The starting design is a nanobody (VHH) that sits against a largely helical face of a helix-turn-helix transcriptional regulator from Bacillota. All structures and binding effects here are computed rather than measured, so they may be mistaken.

Target sequence: MTIKKAISQRILQLCQENNITINKLSTISGITQSTLNDIVYGKSKNPTIKTIYYICFGLKIDMKDFFDSEFFQDITDND

Starting nanobody: EVQLLESGGGEVQPGGSLRLSCAASGFTLSDSLMSWYRQAPGKQREWVSTITSEGMTIYAESVKGRFTISRDNAKNTLYLQMSSLRAEDTAVYYCAKWDQNSYSSDVDDGYYWGQGTLVTVKP

Structure prediction before any mutation:
Amino acid sequence: MTIKKAISQRILQLCQENNITINKLSTISGITQSTLNDIVYGKSKNPTIKTIYYICFGLKIDMKDFFDSEFFQDITDND
Amino acid sequence: EVQLLESGGGEVQPGGSLRLSCAASGFTLSDSLMSWYRQAPGKQREWVSTITSEGMTIYAESVKGRFTISRDNAKNTLYLQMSSLRAEDTAVYYCAKWDQNSYSSDVDDGYYWGQGTLVTVKP
Repeated sequence: MTIKKAISQRILQLCQENNITINKLSTISGITQSTLNDIVYGKSKNPTIKTIYYICFGLKIDMKDFFDSEFFQDITDND
Repeated sequence: EVQLLESGGGEVQPGGSLRLSCAASGFTLSDSLMSWYRQAPGKQREWVSTITSEGMTIYAESVKGRFTISRDNAKNTLYLQMSSLRAEDTAVYYCAKWDQNSYSSDVDDGYYWGQGTLVTVKP
């Protein structure tokens, strides 16, 4: 799994587990809905660390918790 | 328009298996983010699994390792293979298509939903 896809899946998982829409995530993180949709559908470039930070801030989790997922355990660099 | 028709529900003993199907029309399933949700009587609808347009799959912790989401793009059909079923899996299972154009903060309004198919796991 590429780092881009792992990030995308983690964001989607967190939204679905917490019963929030991309619209709600946009509101609580300050990142536009268009940008978040692009990330979730895998159409954007690698999100910045700053973008991940704002998502974590909105979700009220630590960045370490964001990366504490099996999605990140077998990363390839083949985007 | 967008229509989702679930089937394959029924009664099964603990440890058993079922495969649910969701026939989709009005859109190309492989261009969409598709999910299964479930709702037990008196409870809120609960996310089960998602398959992305690129074919990547994610699962709720409660079903991981037991359920497999898949699709057949030629038939425009979504599947949920359920195994090692438990009494707590008893619910109406819903097929859902993510509406990426929704500006609602309510999950129920953020998807197109099917009518559901009942899965009963006997105690």

Residues are numbered sequentially along each chain, not by an antibody scheme. The target's Gln16 forms hydrogen bonds with the nanobody's Ser35, Trp47, Thr50 and Tyr111. Nearby, the nanobody's Leu33 and Trp98 cover a hydrophobic patch made of target Leu12, Ile22, Val40 and Tyr41. CDR2 lies along the helix bearing target Gln9, while CDR3 follows the target from Asn19 to Lys24 and reaches Gln33 and Asn37.

Each round mutates the template, meaning the best design so far, and is judged against it.

## Round 1: Ser102His

Ser102 in CDR3 makes a hydrogen bond from its backbone to target Gln33. For the Ser102His variant, the predicted strength of binding shrinks, and the template stays. The variant has no reliable pose, and since histidine offers the same backbone, the old contact does not explain the loss.

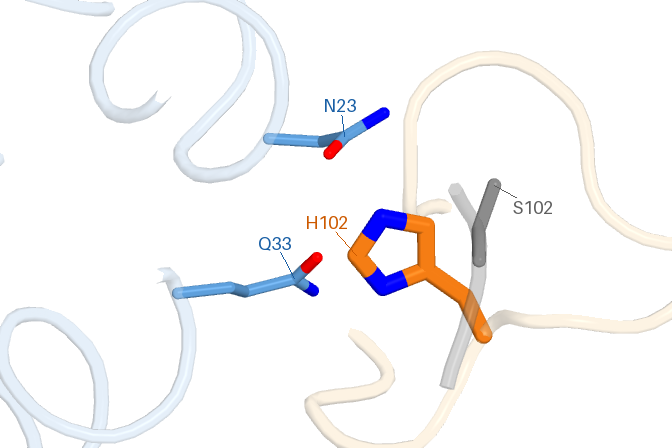
Ser102His beside target Asn23 and Gln33, with the old side chain in gray, the new one in orange and target residues in blue. The close-ups each come from a single predicted structure, whose polar contacts are dashed; the text follows the consensus of the predictions, so the two can differ.

## Round 2: Val107Thr

Val107 in CDR3 rests against Asn19 and Ile20 in a target loop. The Val107Thr mutant shows diminished target binding in the prediction and is set aside. Its contacts are uncertain, but threonine is nearly valine's shape with a hydroxyl replacing a methyl, which suggests that the site prefers a nonpolar surface.

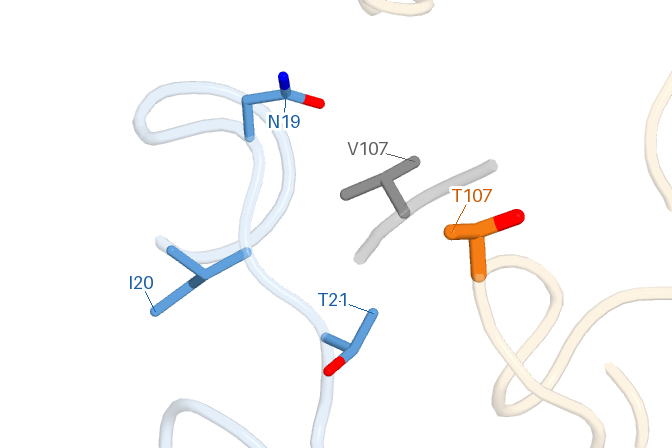
Val107Thr with target Asn19, Ile20 and Thr21.

## Round 3: Val107Gly

This mutation removes the side chain that meets target Asn19 and Ile20. With Val107Gly, computed binding comes out weaker than for the template. No dependable pose emerges, though glycine probably gives up the packing and loosens CDR3.

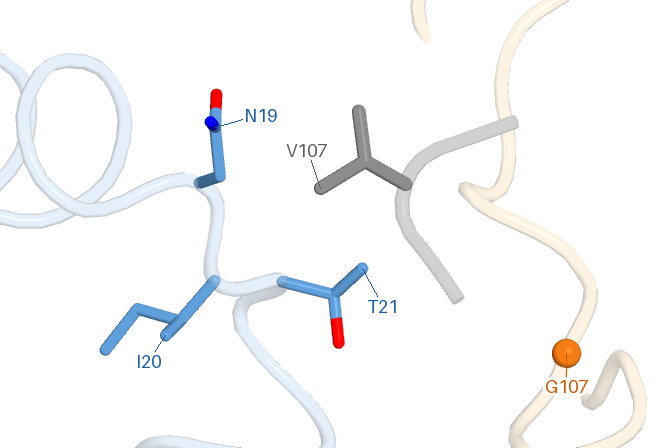
Val107Gly laid onto the template's pose, near target Asn19, Ile20 and Thr21.

## Round 4: Asp106Gly+Tyr111Asn

In CDR3, Asp106 only grazes target Thr21, while Tyr111 hydrogen-bonds to target Gln16. For the Asp106Gly+Tyr111Asn variant, modelled binding strength falls. The new contacts are unresolved. Asparagine may be too short to reach Gln16, but the glycine could also be responsible.

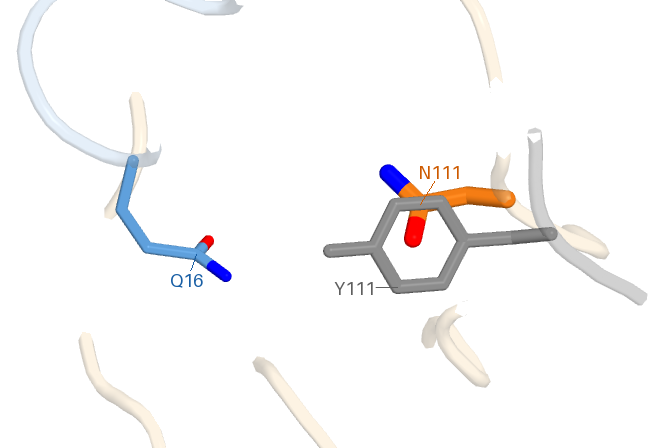
Tyr111Asn with target Gln16.

## Round 5: Glu54Tyr

Glu54 in CDR2 brushes target Lys5, Tyr41 and Gly42. In the Glu54Tyr mutant, target binding is predicted to be roughly preserved, so the template keeps its glutamate.

The tyrosine lies against those same residues and hydrogen-bonds to target Ser8, and the nanobody's Thr50 now presses on target Gln16. These added contacts bring no clear benefit, a reminder that a fuller interface need not be a better one.

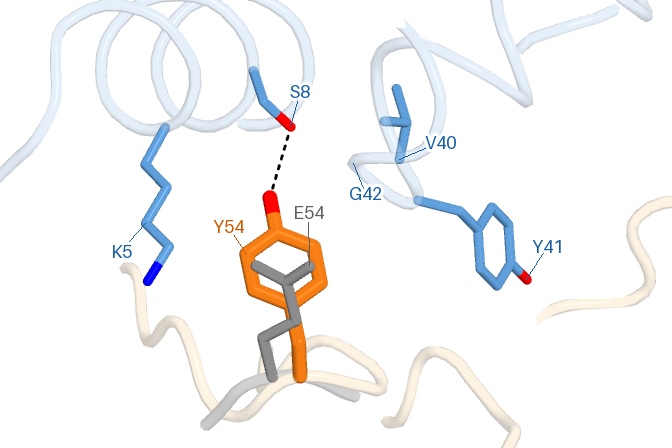
Glu54Tyr among target Lys5, Ser8, Val40, Tyr41 and Gly42.

## Round 6: Ser104Asn

The backbone of Ser104 in CDR3 hydrogen-bonds to target Thr21. With Ser104Asn, predicted binding comes out below the template's. The variant cannot be placed with confidence. Perhaps the small serine supports a loop shape that asparagine disturbs.

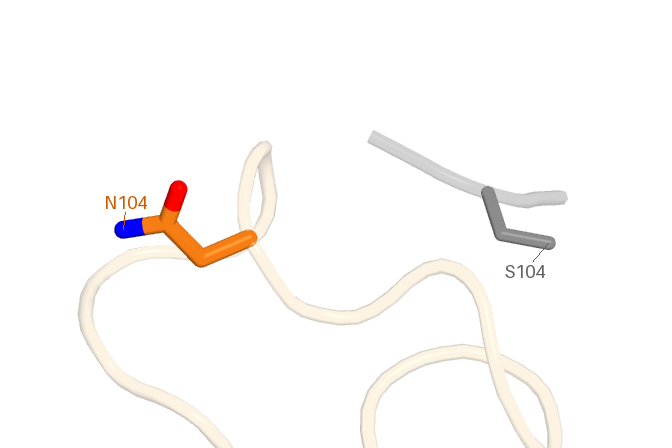
Ser104Asn laid onto the template's pose, with no target residue close enough to draw.

## Round 7: Met56Gly

Met56 in CDR2 lies against target Met1 and Gln9. For the Met56Gly variant, the expected strength of binding drops. There is no trustworthy pose to inspect, but a plausible reason is that methionine's packing disappears with nothing to compensate.

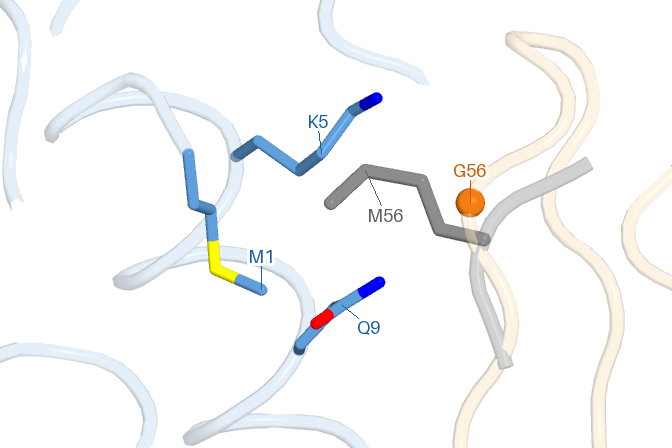
Met56Gly with target Met1, Lys5 and Gln9.

## Round 8: Thr57Leu+Ser102Tyr

Thr57 in CDR2 and Ser102 in CDR3 make backbone hydrogen bonds to target Gln9 and Gln33, respectively. The Thr57Leu+Ser102Tyr mutant has diminished computed binding, and its placement is uncertain. Both side chains grow and might crowd their loops, but their effects cannot be separated.

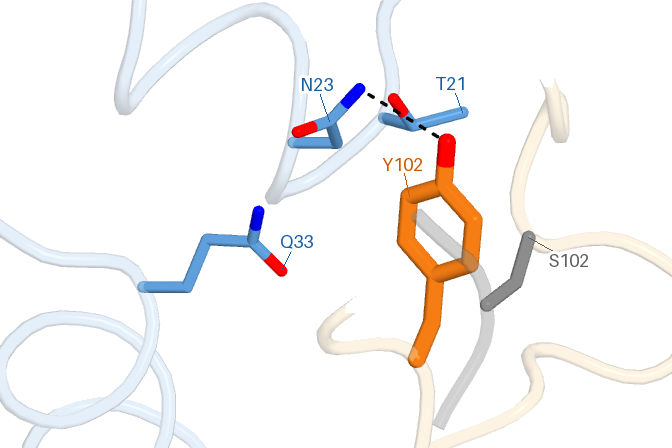
Ser102Tyr with target Thr21, Asn23 and Gln33.

## Round 9: Met56Leu+Val107Gly

The nanobody's Met56 contacts target Met1 and Gln9, and its Val107 contacts target Asn19 and Ile20. With Met56Leu+Val107Gly, modelled binding comes out weaker than for the template, and the pose is unclear. Val107Gly is unfavorable alone and may account for this. Leucine does not rescue it, and its own effect is unknown.

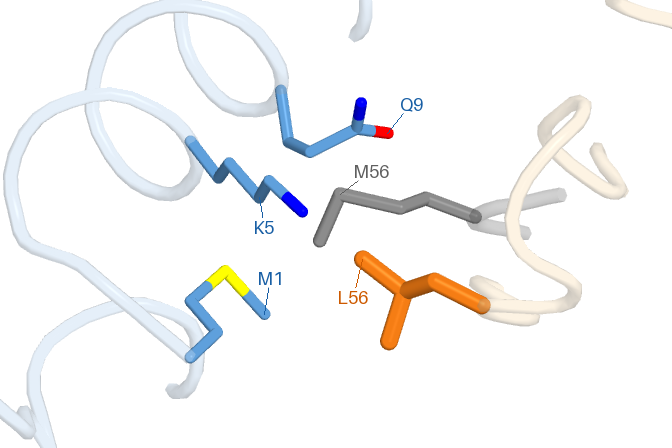
Met56Leu with target Met1, Lys5 and Gln9.

## Round 10: Ile58Val+Gln100Phe

Ile58 in CDR2 nestles among target Gln9, Leu12, Gln13 and Phe71. Gln100 in CDR3 leans on target Tyr41 and bonds through its backbone to target Asn37. For the Ile58Val+Gln100Phe variant, predicted binding strength declines. Without a reliable pose, the cause remains open: valine may underfill its site, or the rigid phenylalanine may fit less well than glutamine.

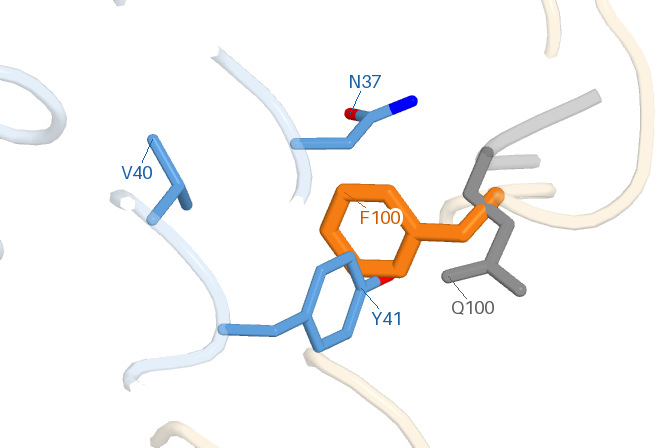
Gln100Phe laid onto the template's pose, near target Asn37, Val40 and Tyr41.

## Round 11: Ile58Phe+Ser102Thr

Here an aromatic ring replaces the nanobody's Ile58, next to target Leu12 and Phe71, and threonine replaces Ser102, next to target Gln33. Target binding is predicted to be diminished in the Ile58Phe+Ser102Thr mutant, so the starting design remains the template. The new geometry is in doubt, and either the bulky ring or threonine's branching could be the cause.

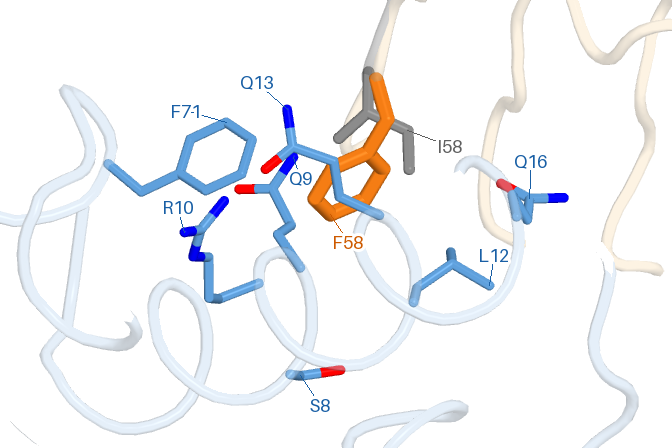
Ile58Phe laid onto the template's pose, with target residues including Gln9, Leu12, Gln13 and Phe71.

## Round 12: Trp98Met

Trp98 in CDR3 presses on target Leu12, Ile22 and Val40. With Trp98Met, computed binding comes out stronger than for the template, and this variant becomes the new template.

Of those contacts, methionine keeps only Ile22. Elsewhere, framework Arg45 gains a backbone hydrogen bond to target Asn19, and framework Trp47 meets target Gln13. A slimmer, flexible hydrophobic side chain may let the nanobody settle in a way that the rigid indole prevents.

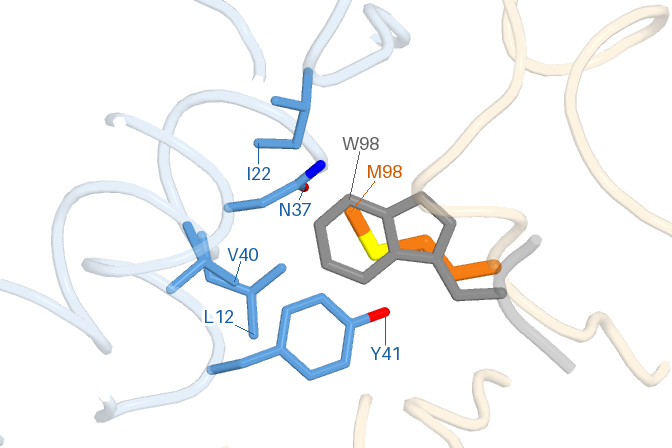
Trp98Met with target Leu12, Ile22, Asn37, Val40 and Tyr41.

## Round 13: Leu33Ile

Leu33 in CDR1 sits against target Leu12 and Tyr41. For the Leu33Ile variant, the predicted strength of binding grows greatly, and the mutation joins Trp98Met in the template.

Isoleucine keeps both contacts and adds target Val40. The nanobody's Thr57 regains its backbone bond to target Gln9, while hydrogen bonds from Arg45 to target Asn19 and from Gln100 to target Tyr41 are lost. Branching closer to the backbone probably fits the hydrophobic patch better, perhaps by covering surface that the tryptophan has vacated.

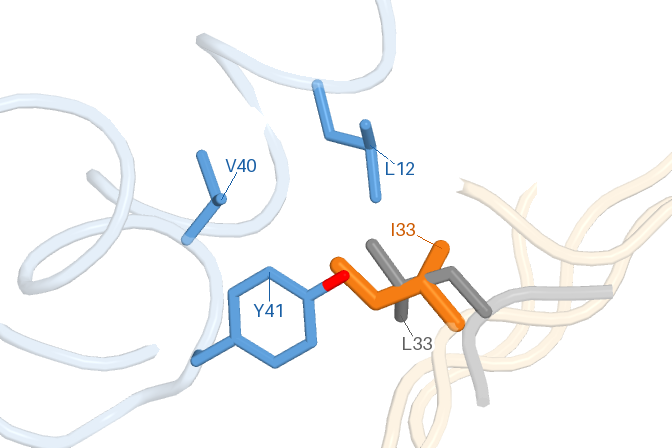
Leu33Ile with target Leu12, Val40 and Tyr41.

## Round 14: Val107Asp

In the updated template, Val107 still rests on target Asn19 and Ile20. The Val107Asp mutant shows sharply diminished binding in the prediction and is dropped. It yields no credible pose, but burying a charge without a partner is likely to be costly. As with threonine and glycine, the result points to a need for nonpolar packing here.

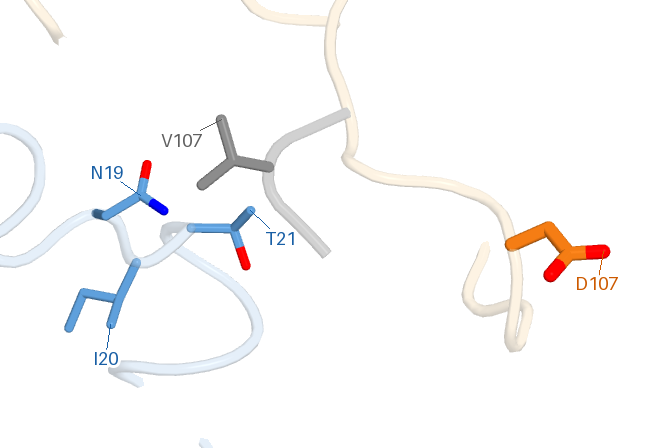
Val107Asp laid onto the template's pose, near target Asn19, Ile20 and Thr21.

## Round 15: Glu54Tyr+Met56Gly

In this template's CDR2, Glu54 lies against target Lys5, and Met56 against target Met1 and Gln9. With Glu54Tyr+Met56Gly, modelled binding comes out stronger than for the template, and both mutations are carried forward.

Tyr54 spreads across target Lys5, Ser8, Gln9, Tyr41 and Gly42, hydrogen-bonding to Ser8 and to the backbone of Lys5. Gly56 hardly reaches target Gln9, and Thr57 loses its bond to that residue. The nanobody's Ser53 gains a hydrogen bond to the backbone of target Tyr41.

On the starting design, the tyrosine alone is neutral and the glycine alone unfavorable. Together they may cooperate, with glycine giving the ring room and the ring replacing methionine's packing. The template has also changed at positions 33 and 98, however, which could contribute.

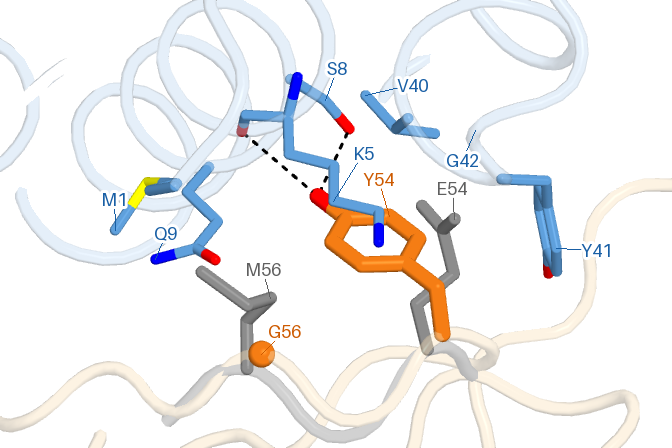
Glu54Tyr+Met56Gly with target Met1, Lys5, Ser8, Gln9, Val40, Tyr41 and Gly42.

## Round 16: Ser53Phe+Ser102His

Ser53 in CDR2 hydrogen-bonds to the backbone of target Tyr41, and Ser102 in CDR3 uses its own backbone to bond to target Gln33. For the Ser53Phe+Ser102His variant, predicted binding strength shrinks steeply, and the template stands.

Phe53 trades the hydrogen bond for contact with target Tyr41 and Gly42, while His102 keeps the backbone bond. The nanobody's Thr57 bonds to target Gln9 again, and Met98 reaches target Leu12. However, target Gln16 loses its bond with Ser35 and its packing with Thr50, and Tyr54 no longer bonds to target Ser8. The phenyl ring may shift the nanobody off these partners, but Ser102His is unfavorable alone and may share the blame.

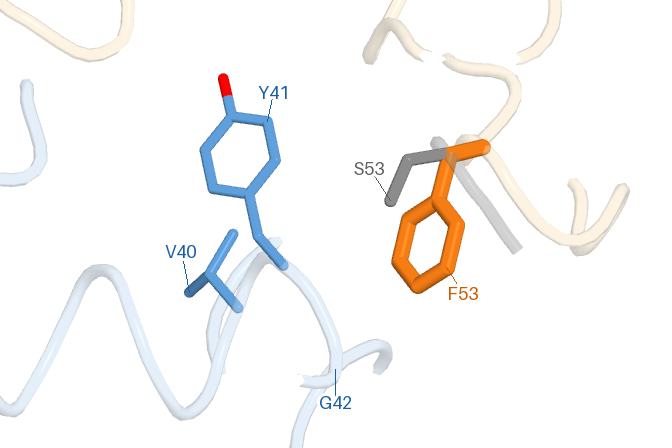
Ser53Phe with target Val40, Tyr41 and Gly42.

## The resulting design and what the target wants

The best design of the series is Leu33Ile+Glu54Tyr+Met56Gly+Trp98Met. It has a confidently modelled interface and is predicted to bind far better than the start.

Its sequence: EVQLLESGGGEVQPGGSLRLSCAASGFTLSDSIMSWYRQAPGKQREWVSTITSYGGTIYAESVKGRFTISRDNAKNTLYLQMSSLRAEDTAVYYCAKMDQNSYSSDVDDGYYWGQGTLVTVKP

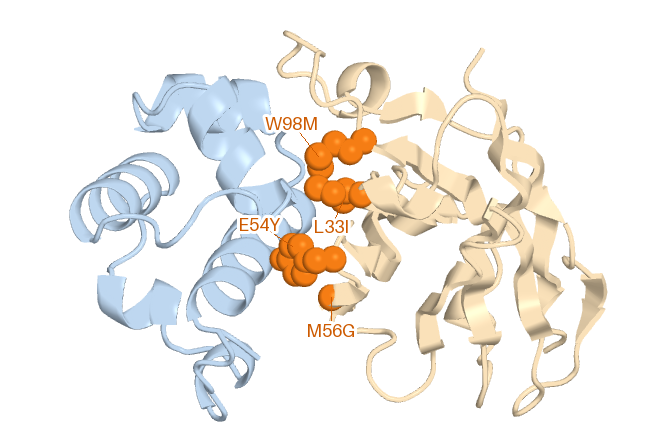
The whole final complex, with the target in pale blue, the nanobody in pale orange and the side chains that differ from the start as orange spheres.

At the target's hydrophobic patch of Leu12, Ile22, Val40 and Tyr41, the predictions favor fit over bulk: isoleucine over leucine at nanobody position 33, and methionine over tryptophan at 98. Near target Lys5 and Ser8, they favor tyrosine at 54, able both to pack and to hydrogen-bond, when it comes with glycine at 56.

The favored design also keeps Ser35, Trp47, Thr50 and Tyr111 as hydrogen-bonding partners for target Gln16, the aliphatic Ile58 against target Leu12 and Phe71, and Lys64 in a salt bridge with target Glu70, although none of these is tested alone. In CDR3, it holds the target through backbone bonds from Gln100, Ser102 and Ser104, with the nonpolar Val107 against the target's loop.

The predictions argue against a polar, charged or missing side chain at nanobody position 107, against larger replacements for the serines at 102 and 104, and against removing Met56 with nothing to replace its packing. Less certainly, because the mutations come in pairs, they also discourage phenylalanine at 53, 58 or 100.